# Designing a minibinder for an XRE family transcriptional regulator

The target is an XRE family transcriptional regulator from Actinomycetes.

Target sequence: MDQRAELSEFLRSRRARLKPEDVGMPDHGRHRRVPGLRREELAQLAGVSVAYYTRLEQGNAQNVSVEVLEAIGRALRLNDTEQNHLTHLAKGKAKKKRASAARAHEFRPALQELMDAMEGVPAYLVGPRLDILGWNRMAAALLGDMSQLPPQERNLARHVFLDPASRSLYVDWHAKAVDVVSVLRLCAGCYPDDPQLTALIGELSVKSEEFRSMWAAHTVADKGHGVKRLRHPVVGELTLAYETLKLPDAHDLSLVTFHAEPGSKSAESLRLLGSWSAEQPVRT

Starting binder sequence: MTREEKIQEALEEMFYTNKDLVEEGASEEEYIERQMETMDEYGIDTLEDAYELLDLLLSFDTVPEETKEKLAKVIRMYIALIEAEQ

Predicted starting complex, target first:
């Protein structure tokens, strides 16, 4: 989906989720024929003309100011991540696409050494299309061993939507799936003509009606941190905090780590998983 | 393999064929030829099959409009070829 179309769909979906009462306007709802706020109502809240907002919602964002985008974001009740996404879609960042995509397949050997040194912390490295580029032994024990897959299949979105084991692993699989779709939508906004991303999205669309349905919801993930509940086949239930670290000089690579709350049952279970995954040392 | 599965697999392969051809910088003529070969290899042999393939593609909101238009064009050309042979 090109960046103009993504801008249009983003604005439309966010406007559709609002009701007049949510923004302090009278609800004349028994004659309302569209979901959400009308364009003229949003334009009024944002302090722009209806014609101006309509052109913006159609993807025509030429020369729009940051101040106008902030006013529209406030009218749409956007959170910070959504606001940043709106600004990105409206201002464009196309000139970085080719270089960033090329560097997504390369990472310094020192990053793999760091992940291997983090023996008690599951960690993996992802690219912008959610390709899994590297991982440590704890991540393989926790999420499954990606070395069993061809490199082109090592992808978090494929794991979530196409691997049946993921349905058992994630206690709230739906929340995980929504997060993944949201990241792919952000990626599609940044790299609208990336054929590798298009092929991934196309395959997921063919194979997963849930993927198509979640894509239509236009959710954009904002965190990069949070809590995941897992139902691990060896150690049982785990509640893990995850953190996503952006890498310097590699804006499209992220290091994802997991840890348990100190002193919790999950911390003990994670430690046991580490011990069990290491129980088969090479013998001399 | 069910007819539905055949059509789904054909469409999946057409997305990957699109990736390969865009990365290679293929001409429009090469793109059309390779995509038609893909449809033929997956047994898209009848008007019913080809129209269902087209309808499946057009049902996707996930795919970039430029890619969807390119693929739909080739599928419509393939339909025209099947029609000409009847």
């Amino acid at each position: 989906m090109d960046q103009r179309a993504e801008l249009s769909e983003f604005l439309r979906s966010r406007r559709a989720r609002l009701k007049p009462e949510d923004v302090g306007m009278p609800d004349h709802g028994r004659h309302r024929r569209v979901p959400g706020l009308r364009r003229e109502e949003l334009a009024q809240l944002a302090g722009v003309s209806v014609a101006y907002y309509t052109r913006l919602e159609q993807g025509n964002a030429q020369n729009v100011s940051v101040e106008v985008l902030e006013a529209i974001g406030r009218a749409l009740r956007l959170n910070d991540t959504e606001q940043n996404h709106l600004t990105h879609l409206a201002k464009g960042k196309a000139k970085k696409k080719r270089a960033s995509a090329a560097r997504a397949h390369e990472f310094r050997p020192a990053l793999q050494e760091l992940m291997d040194a983090m023996e008690g912390v599951p960690a993996y490295l992802v690219g912008p299309r959610l390709d899994i580029l590297g991982w440590n032994r704890m991540a393989a024990a926790l999420l499954g061993d990606m070395s069993q897959l061809p490199p082109q299949e090592r992808n978090l979105a494929r794991h979530v939507f196409l691997d049946p084991a993921s349905r058992s692993l994630y206690v709230d699989w739906h929340a995980k799936a929504v997060d993944v779709v949201s990241v792919l939508r952000l990626c599609a906004g940044c790299y609208p003509d990336d054929p590798q991303l298009t092929a991934l999205i196309g395959e997921l669309s063919v194979k997963s009606e849930e993927f198509r349905s979640m894509w239509a919801a236009h959710t954009v993930a904002d965190k990069g941190h949070g809590v995941k509940r897992l139902r691990h086949p060896v150690v049982g239930e785990l509640t893990l905090a995850y953190e996503t670290l952006k890498l310097p000089d590699a804006h499209d690579l992220s290091l994802v780590t997991f840890h348990a709350e100190p002193g919790s049952k999950s911390a003990e279970s994670l430690r046991l998983l580490g011990s069990w995954s290491a129980e088969q040392p090479v013998r001399t | 393999m069910t007819r539905e599965e055949k059509i789904q697999e054909a469409l999946e392969e057409m997305f990957y064929t699109n990736k390969d051809l865009v990365e290679e910088g293929a001409s429009e003529e090469e793109y059309i030829e390779r995509q038609m070969e893909t449809m033929d290899e997956y047994g898209i042999d009848t008007l019913e099959d080809a129209y269902e393939l087209l309808d499946l593609l057009l049902s996707f909101d996930t795919v970039p409009e430029e890619t969807k238009e390119k693929l739909a064009k080739v599928i419509r050309m393939y339909i025209a070829l099947i029609e000409a042979e009847q």

Every structure and effect described here comes from computational prediction rather than measurement.

## The binder's loop and first helix

The first candidate carries T62P, and predicted binding goes down. In the starting design, Thr62 sits in a binder loop, hydrogen-bonds to target Ser205 and rests against target Phe211, Arg212 and Trp215. With proline there, the binder cannot be placed reliably. Proline removes the hydroxyl and constrains the backbone, and either could be responsible. The starting design remains the incumbent, the best so far.

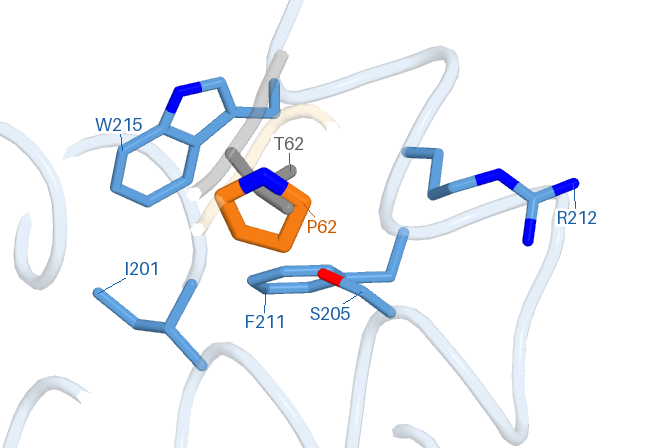
T62P beside target Ser205, Phe211, Arg212 and Trp215, with the old side chain gray, the new one orange and target residues blue. Each close-up shows one of several predicted models, with close polar atoms joined by dashes; a bond that most other predictions lack is treated as absent in the text.

The edit Y16N modifies helix 1 of the binder, and modelled affinity falls. Tyr16 lies against target Ala199 and Glu203 and hydrogen-bonds to the glutamate. The asparagine variant has no well-defined binding mode. Asparagine can also form hydrogen bonds, but probably lacks the reach and the broad face of the tyrosine ring.

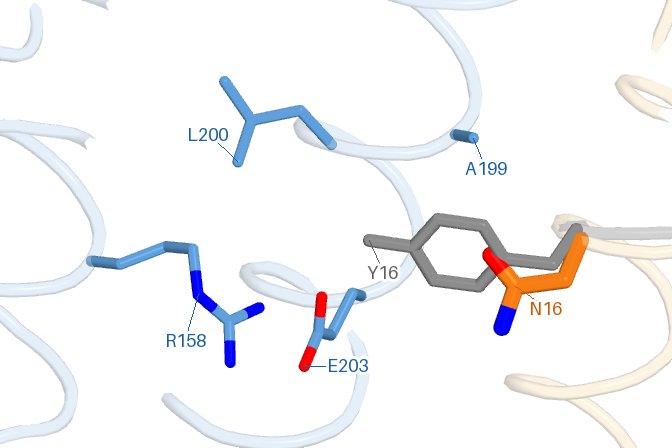
Y16N with target Arg158, Ala199, Leu200 and Glu203.

With T62L, computed binding comes out weaker than for the incumbent. Leucine might seem suited to the target's aromatic Phe211 and Trp215, yet the placement of the binder becomes uncertain. Like proline, it cannot reproduce threonine's side-chain hydrogen bond to target Ser205.

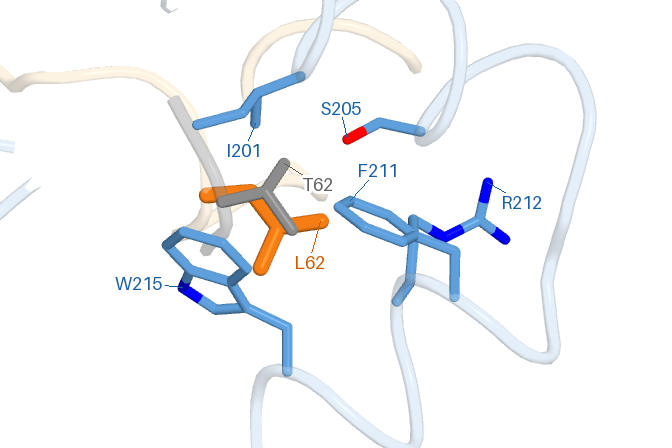
T62L near target Ser205, Phe211 and Trp215.

Introduced into helix 1, Q8W compromises predicted affinity. Binder Gln8 touches target Val206, whereas the tryptophan variant finds no convincing position on the target. The indole may be too bulky to fit against this target helix, though there are no reliable new contacts to confirm that.

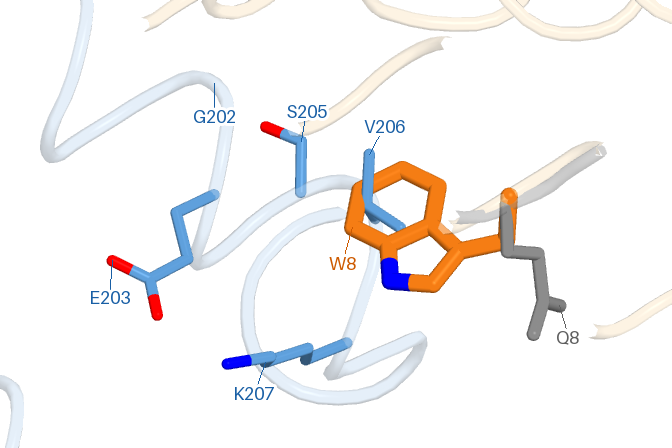
Q8W alongside target Glu203, Val206 and Lys207.

Back in the loop, T62I sends expected binding down. Isoleucine keeps threonine's branching next to the backbone but replaces the hydroxyl with hydrocarbon, and the complex is again poorly defined. Branching alone appears insufficient, which strengthens the case for the hydrogen bond to target Ser205.

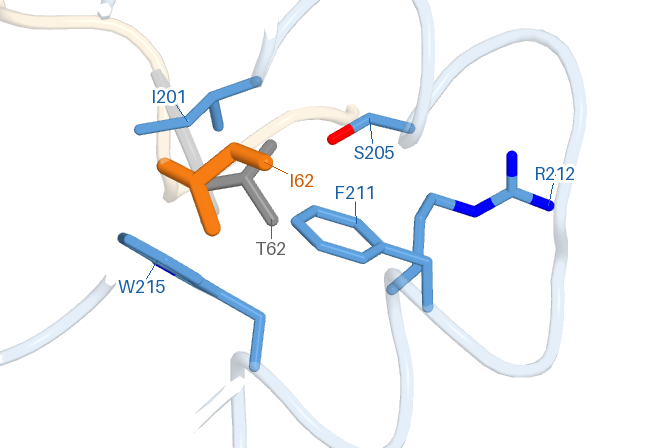
T62I with target Ile201, Ser205, Phe211 and Trp215.

The same position changes through T62W, and modelled affinity falls. Despite the aromatic target residues around Thr62, tryptophan yields no dependable arrangement. Proline, leucine, isoleucine and tryptophan differ widely in shape, so the simplest inference is that the site favors a small side chain bearing a hydroxyl.

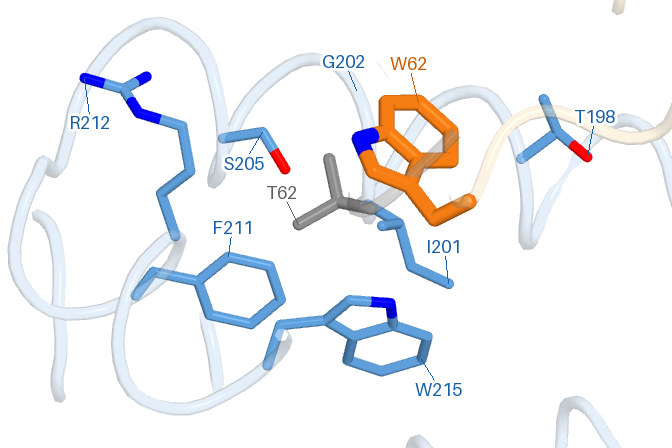
T62W among target Ile201, Ser205, Phe211, Arg212 and Trp215.

## Helix 4, at the margin of the interface

With L81E, predicted binding comes out stronger than for the incumbent. Neither leucine nor glutamate at this position in binder helix 4 makes a persistent target contact, so direct contacts do not explain the gain. The binder does shift on the target, and a longer-range effect of the added negative charge is possible. This candidate becomes the incumbent.

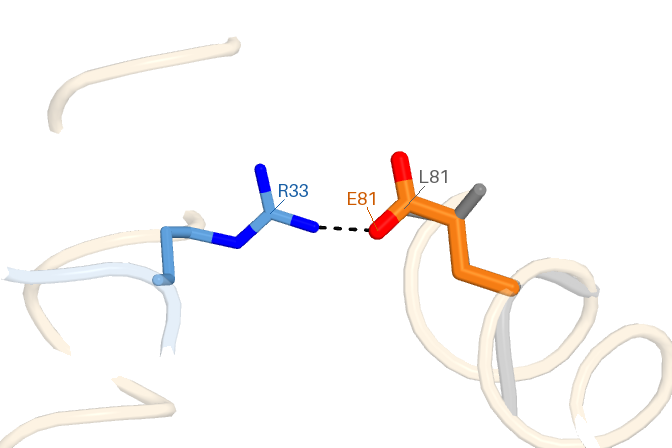
L81E shown with target Arg33.

## Helix 1 along target Pro195 to Lys207

Introduced alongside L81E, K19A greatly improves computed affinity. Binder Lys19 lay against target Pro195, Gln196 and Ala199, and alanine keeps the contacts with Pro195 and Gln196. The binder repositions, and its Glu23 now touches and hydrogen-bonds to target Gln196. Replacing a long, flexible side chain with a small, helix-friendly one plausibly lets the two helices seat better. K19A is carried forward.

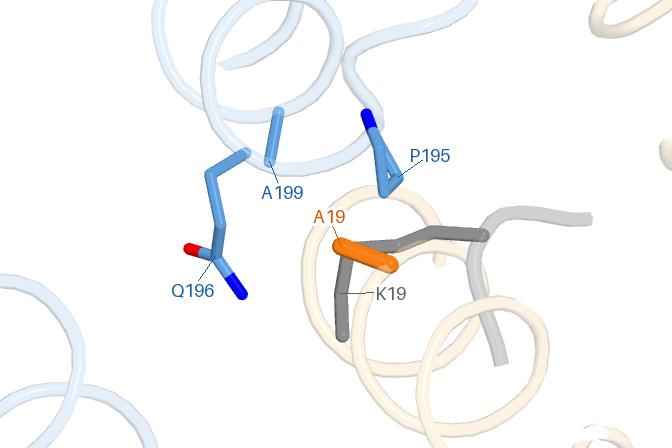
K19A opposite target Pro195, Gln196 and Ala199.

One helical turn away, F15I takes predicted binding sharply down. In the incumbent, binder Phe15 covers target Ala199 and Gly202, while with isoleucine no trustworthy pose emerges. Alanine and glycine leave a shallow hollow on a helix surface, which suits a flat ring. The shorter, branched isoleucine probably cannot fill it, hydrophobic though it is. Phe15 stays.

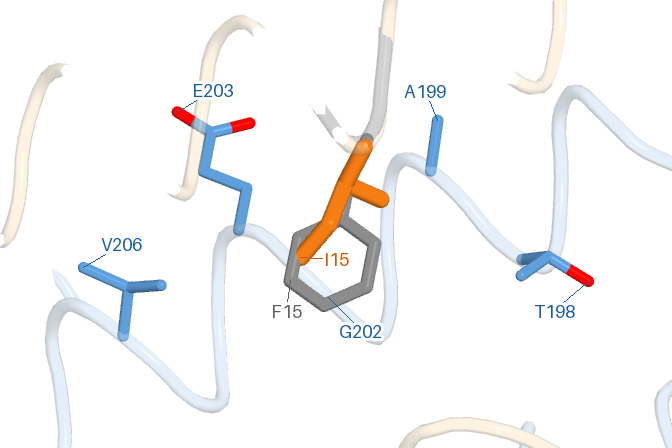
F15I facing target Ala199, Gly202 and Glu203.

When the binder is modified by E12V, its modelled affinity rises. Binder Glu12 formed a salt bridge with target Lys207 but also pressed against the like-charged target Glu203. Valine removes that charge and makes contact with target Glu203 and Val206.

The pose adjusts as well. Binder Glu9 takes over the salt bridge to target Lys207, binder Asp20 hydrogen-bonds to target Gln196, and binder Asp40 meets target Arg33. Binder Glu66 also loses its proximity to target Asp193. Relief of charge repulsion is a likely contributor, though it cannot be separated from the new packing. E12V joins K19A+L81E in the incumbent.

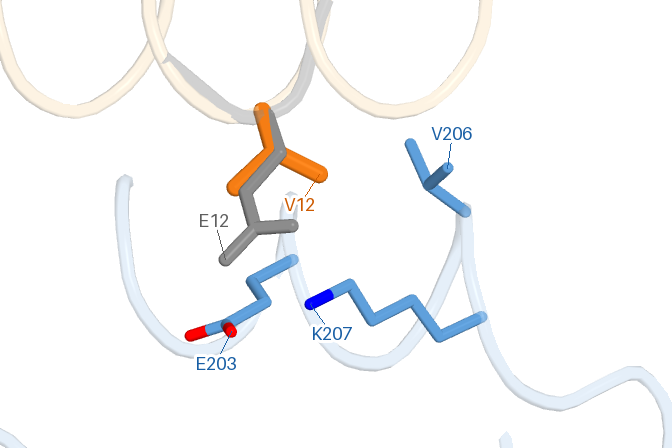
E12V with target Glu203, Val206 and Lys207.

## The flanks of the interface and helix 2

With K6N, expected binding is weaker than for the incumbent. Binder Lys6, early in helix 1, only grazes target Glu40, and asparagine has no lasting partner. Farther away, target Arg33 loses its contact with binder Tyr78 and its salt bridge with binder Glu85. The lysine's positive charge may help indirectly, but so faint a local contact is a thin explanation. Lys6 is retained.

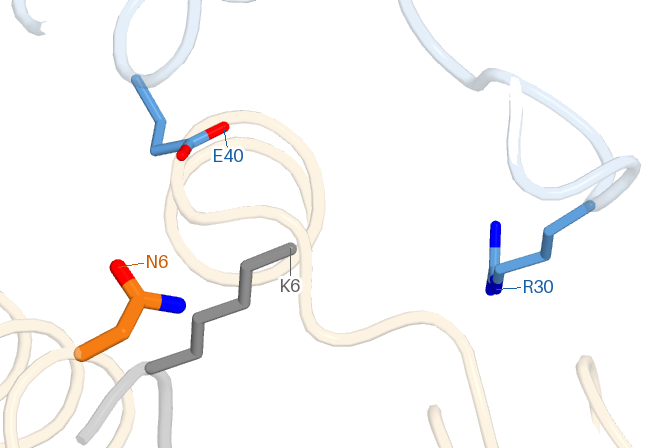
K6N near target Arg30 and Glu40.

Introduced into the binder loop, F60L leaves predicted affinity about the same. Phe60 touches target Ser205, Val206 and Arg212, whereas leucine reaches only Ser205. The ring's additional contacts seem to contribute little, and a smaller hydrophobic group is tolerated. Without a gain, the incumbent stands.

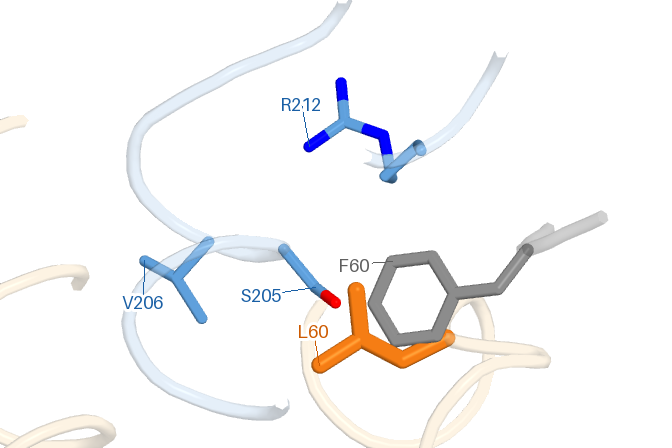
F60L beside target Ser205, Val206 and Arg212.

For D40L, in binder helix 2, computed binding stays roughly level. Asp40 leans on target Arg33 and hydrogen-bonds to the backbone of target Val34, while leucine makes no consistent contact. As the pose moves, binder Glu41 loses its salt bridge to target Arg15 and its contact with target Arg39, and binder Tyr42 leaves target Val50. These losses do not explain an unchanged result, unless this patch adds little or the new pose compensates. The edit is not kept.

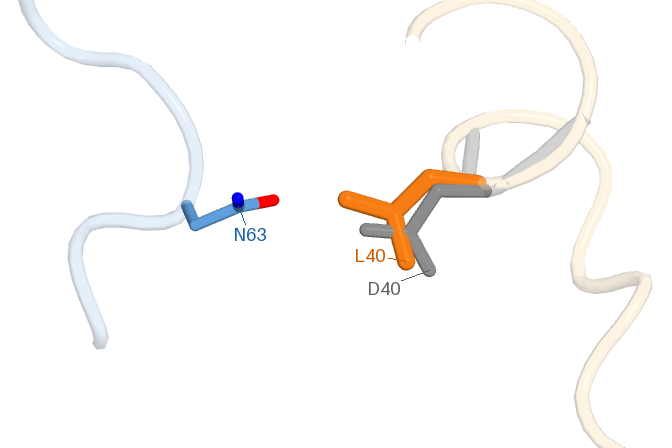
D40L shown with target Asn63.

The edit K6E reverses a charge in helix 1, and modelled affinity falls. The faint contact between binder Lys6 and target Glu40 disappears with no stable replacement, and binder Tyr78 and Glu85 again let go of target Arg33. Because neutral asparagine does the same, losing the lysine is a more economical explanation than repulsion from the new glutamate. The incumbent is unchanged.

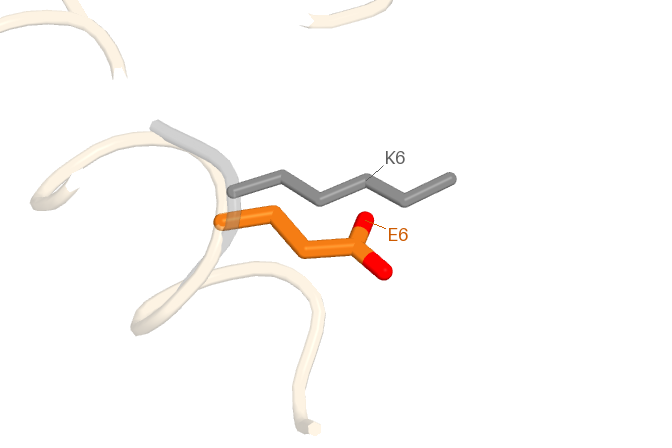
K6E on the binder, with no target residue close enough to be drawn.

With R34Q, predicted binding comes out about equal to the incumbent's. Binder Arg34, in helix 2, sits near the like-charged target Arg12. Glutamine removes that pairing and hydrogen-bonds to target Arg39. However, binder Asp45 loses its salt bridge to target Arg38, and binder Tyr78 parts from target Arg33. The gains and losses may cancel, and Arg34 stays.

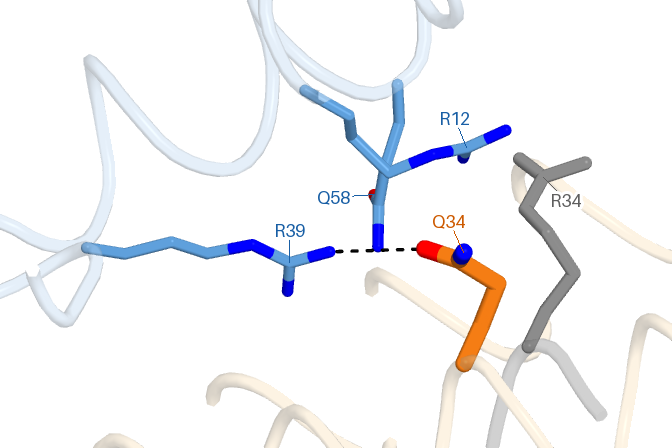
R34Q with target Arg12, Arg39 and Gln58.

## The interface as a whole

The best design is E12V+K19A+L81E. It is predicted to bind far more strongly than the starting design, and its interface is modelled with confidence.

Final binder sequence: MTREEKIQEALVEMFYTNADLVEEGASEEEYIERQMETMDEYGIDTLEDAYELLDLLLSFDTVPEETKEKLAKVIRMYIAEIEAEQ

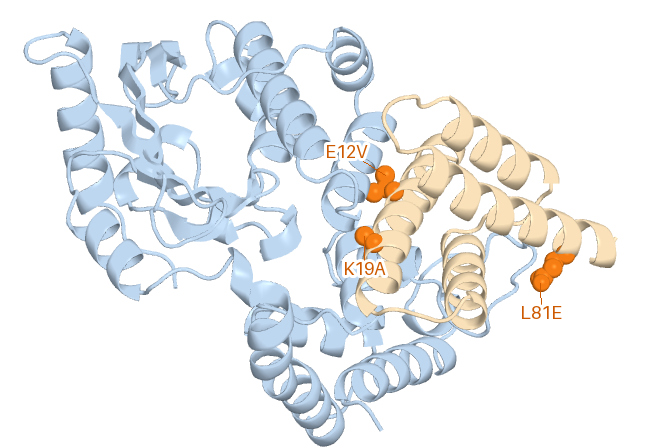
The whole final complex, with the target pale blue, the binder pale orange and the side chains of E12V+K19A+L81E as orange spheres.

The predictions favor a binder helix laid along target Pro195 to Lys207. On the binder, that means an aromatic Phe15 over target Ala199 and Gly202, and Tyr16 reaching target Glu203. It also means a small residue such as alanine at position 19 and an uncharged one such as valine at position 12, leaving binder Glu9 to pair with target Lys207. In the binder loop, Thr62 supplies a compact hydroxyl partner for target Ser205.

Binder Lys6 and Glu81 are also favored, for reasons the contacts leave unclear, while binder positions 34, 40 and 60 tolerate the substitutions tried. The predictions argue against a bulky ring at binder position 8, shorter replacements for the rings at 15 and 16, nonpolar substitutes at 62, and an acidic side chain at 12 beside target Glu203.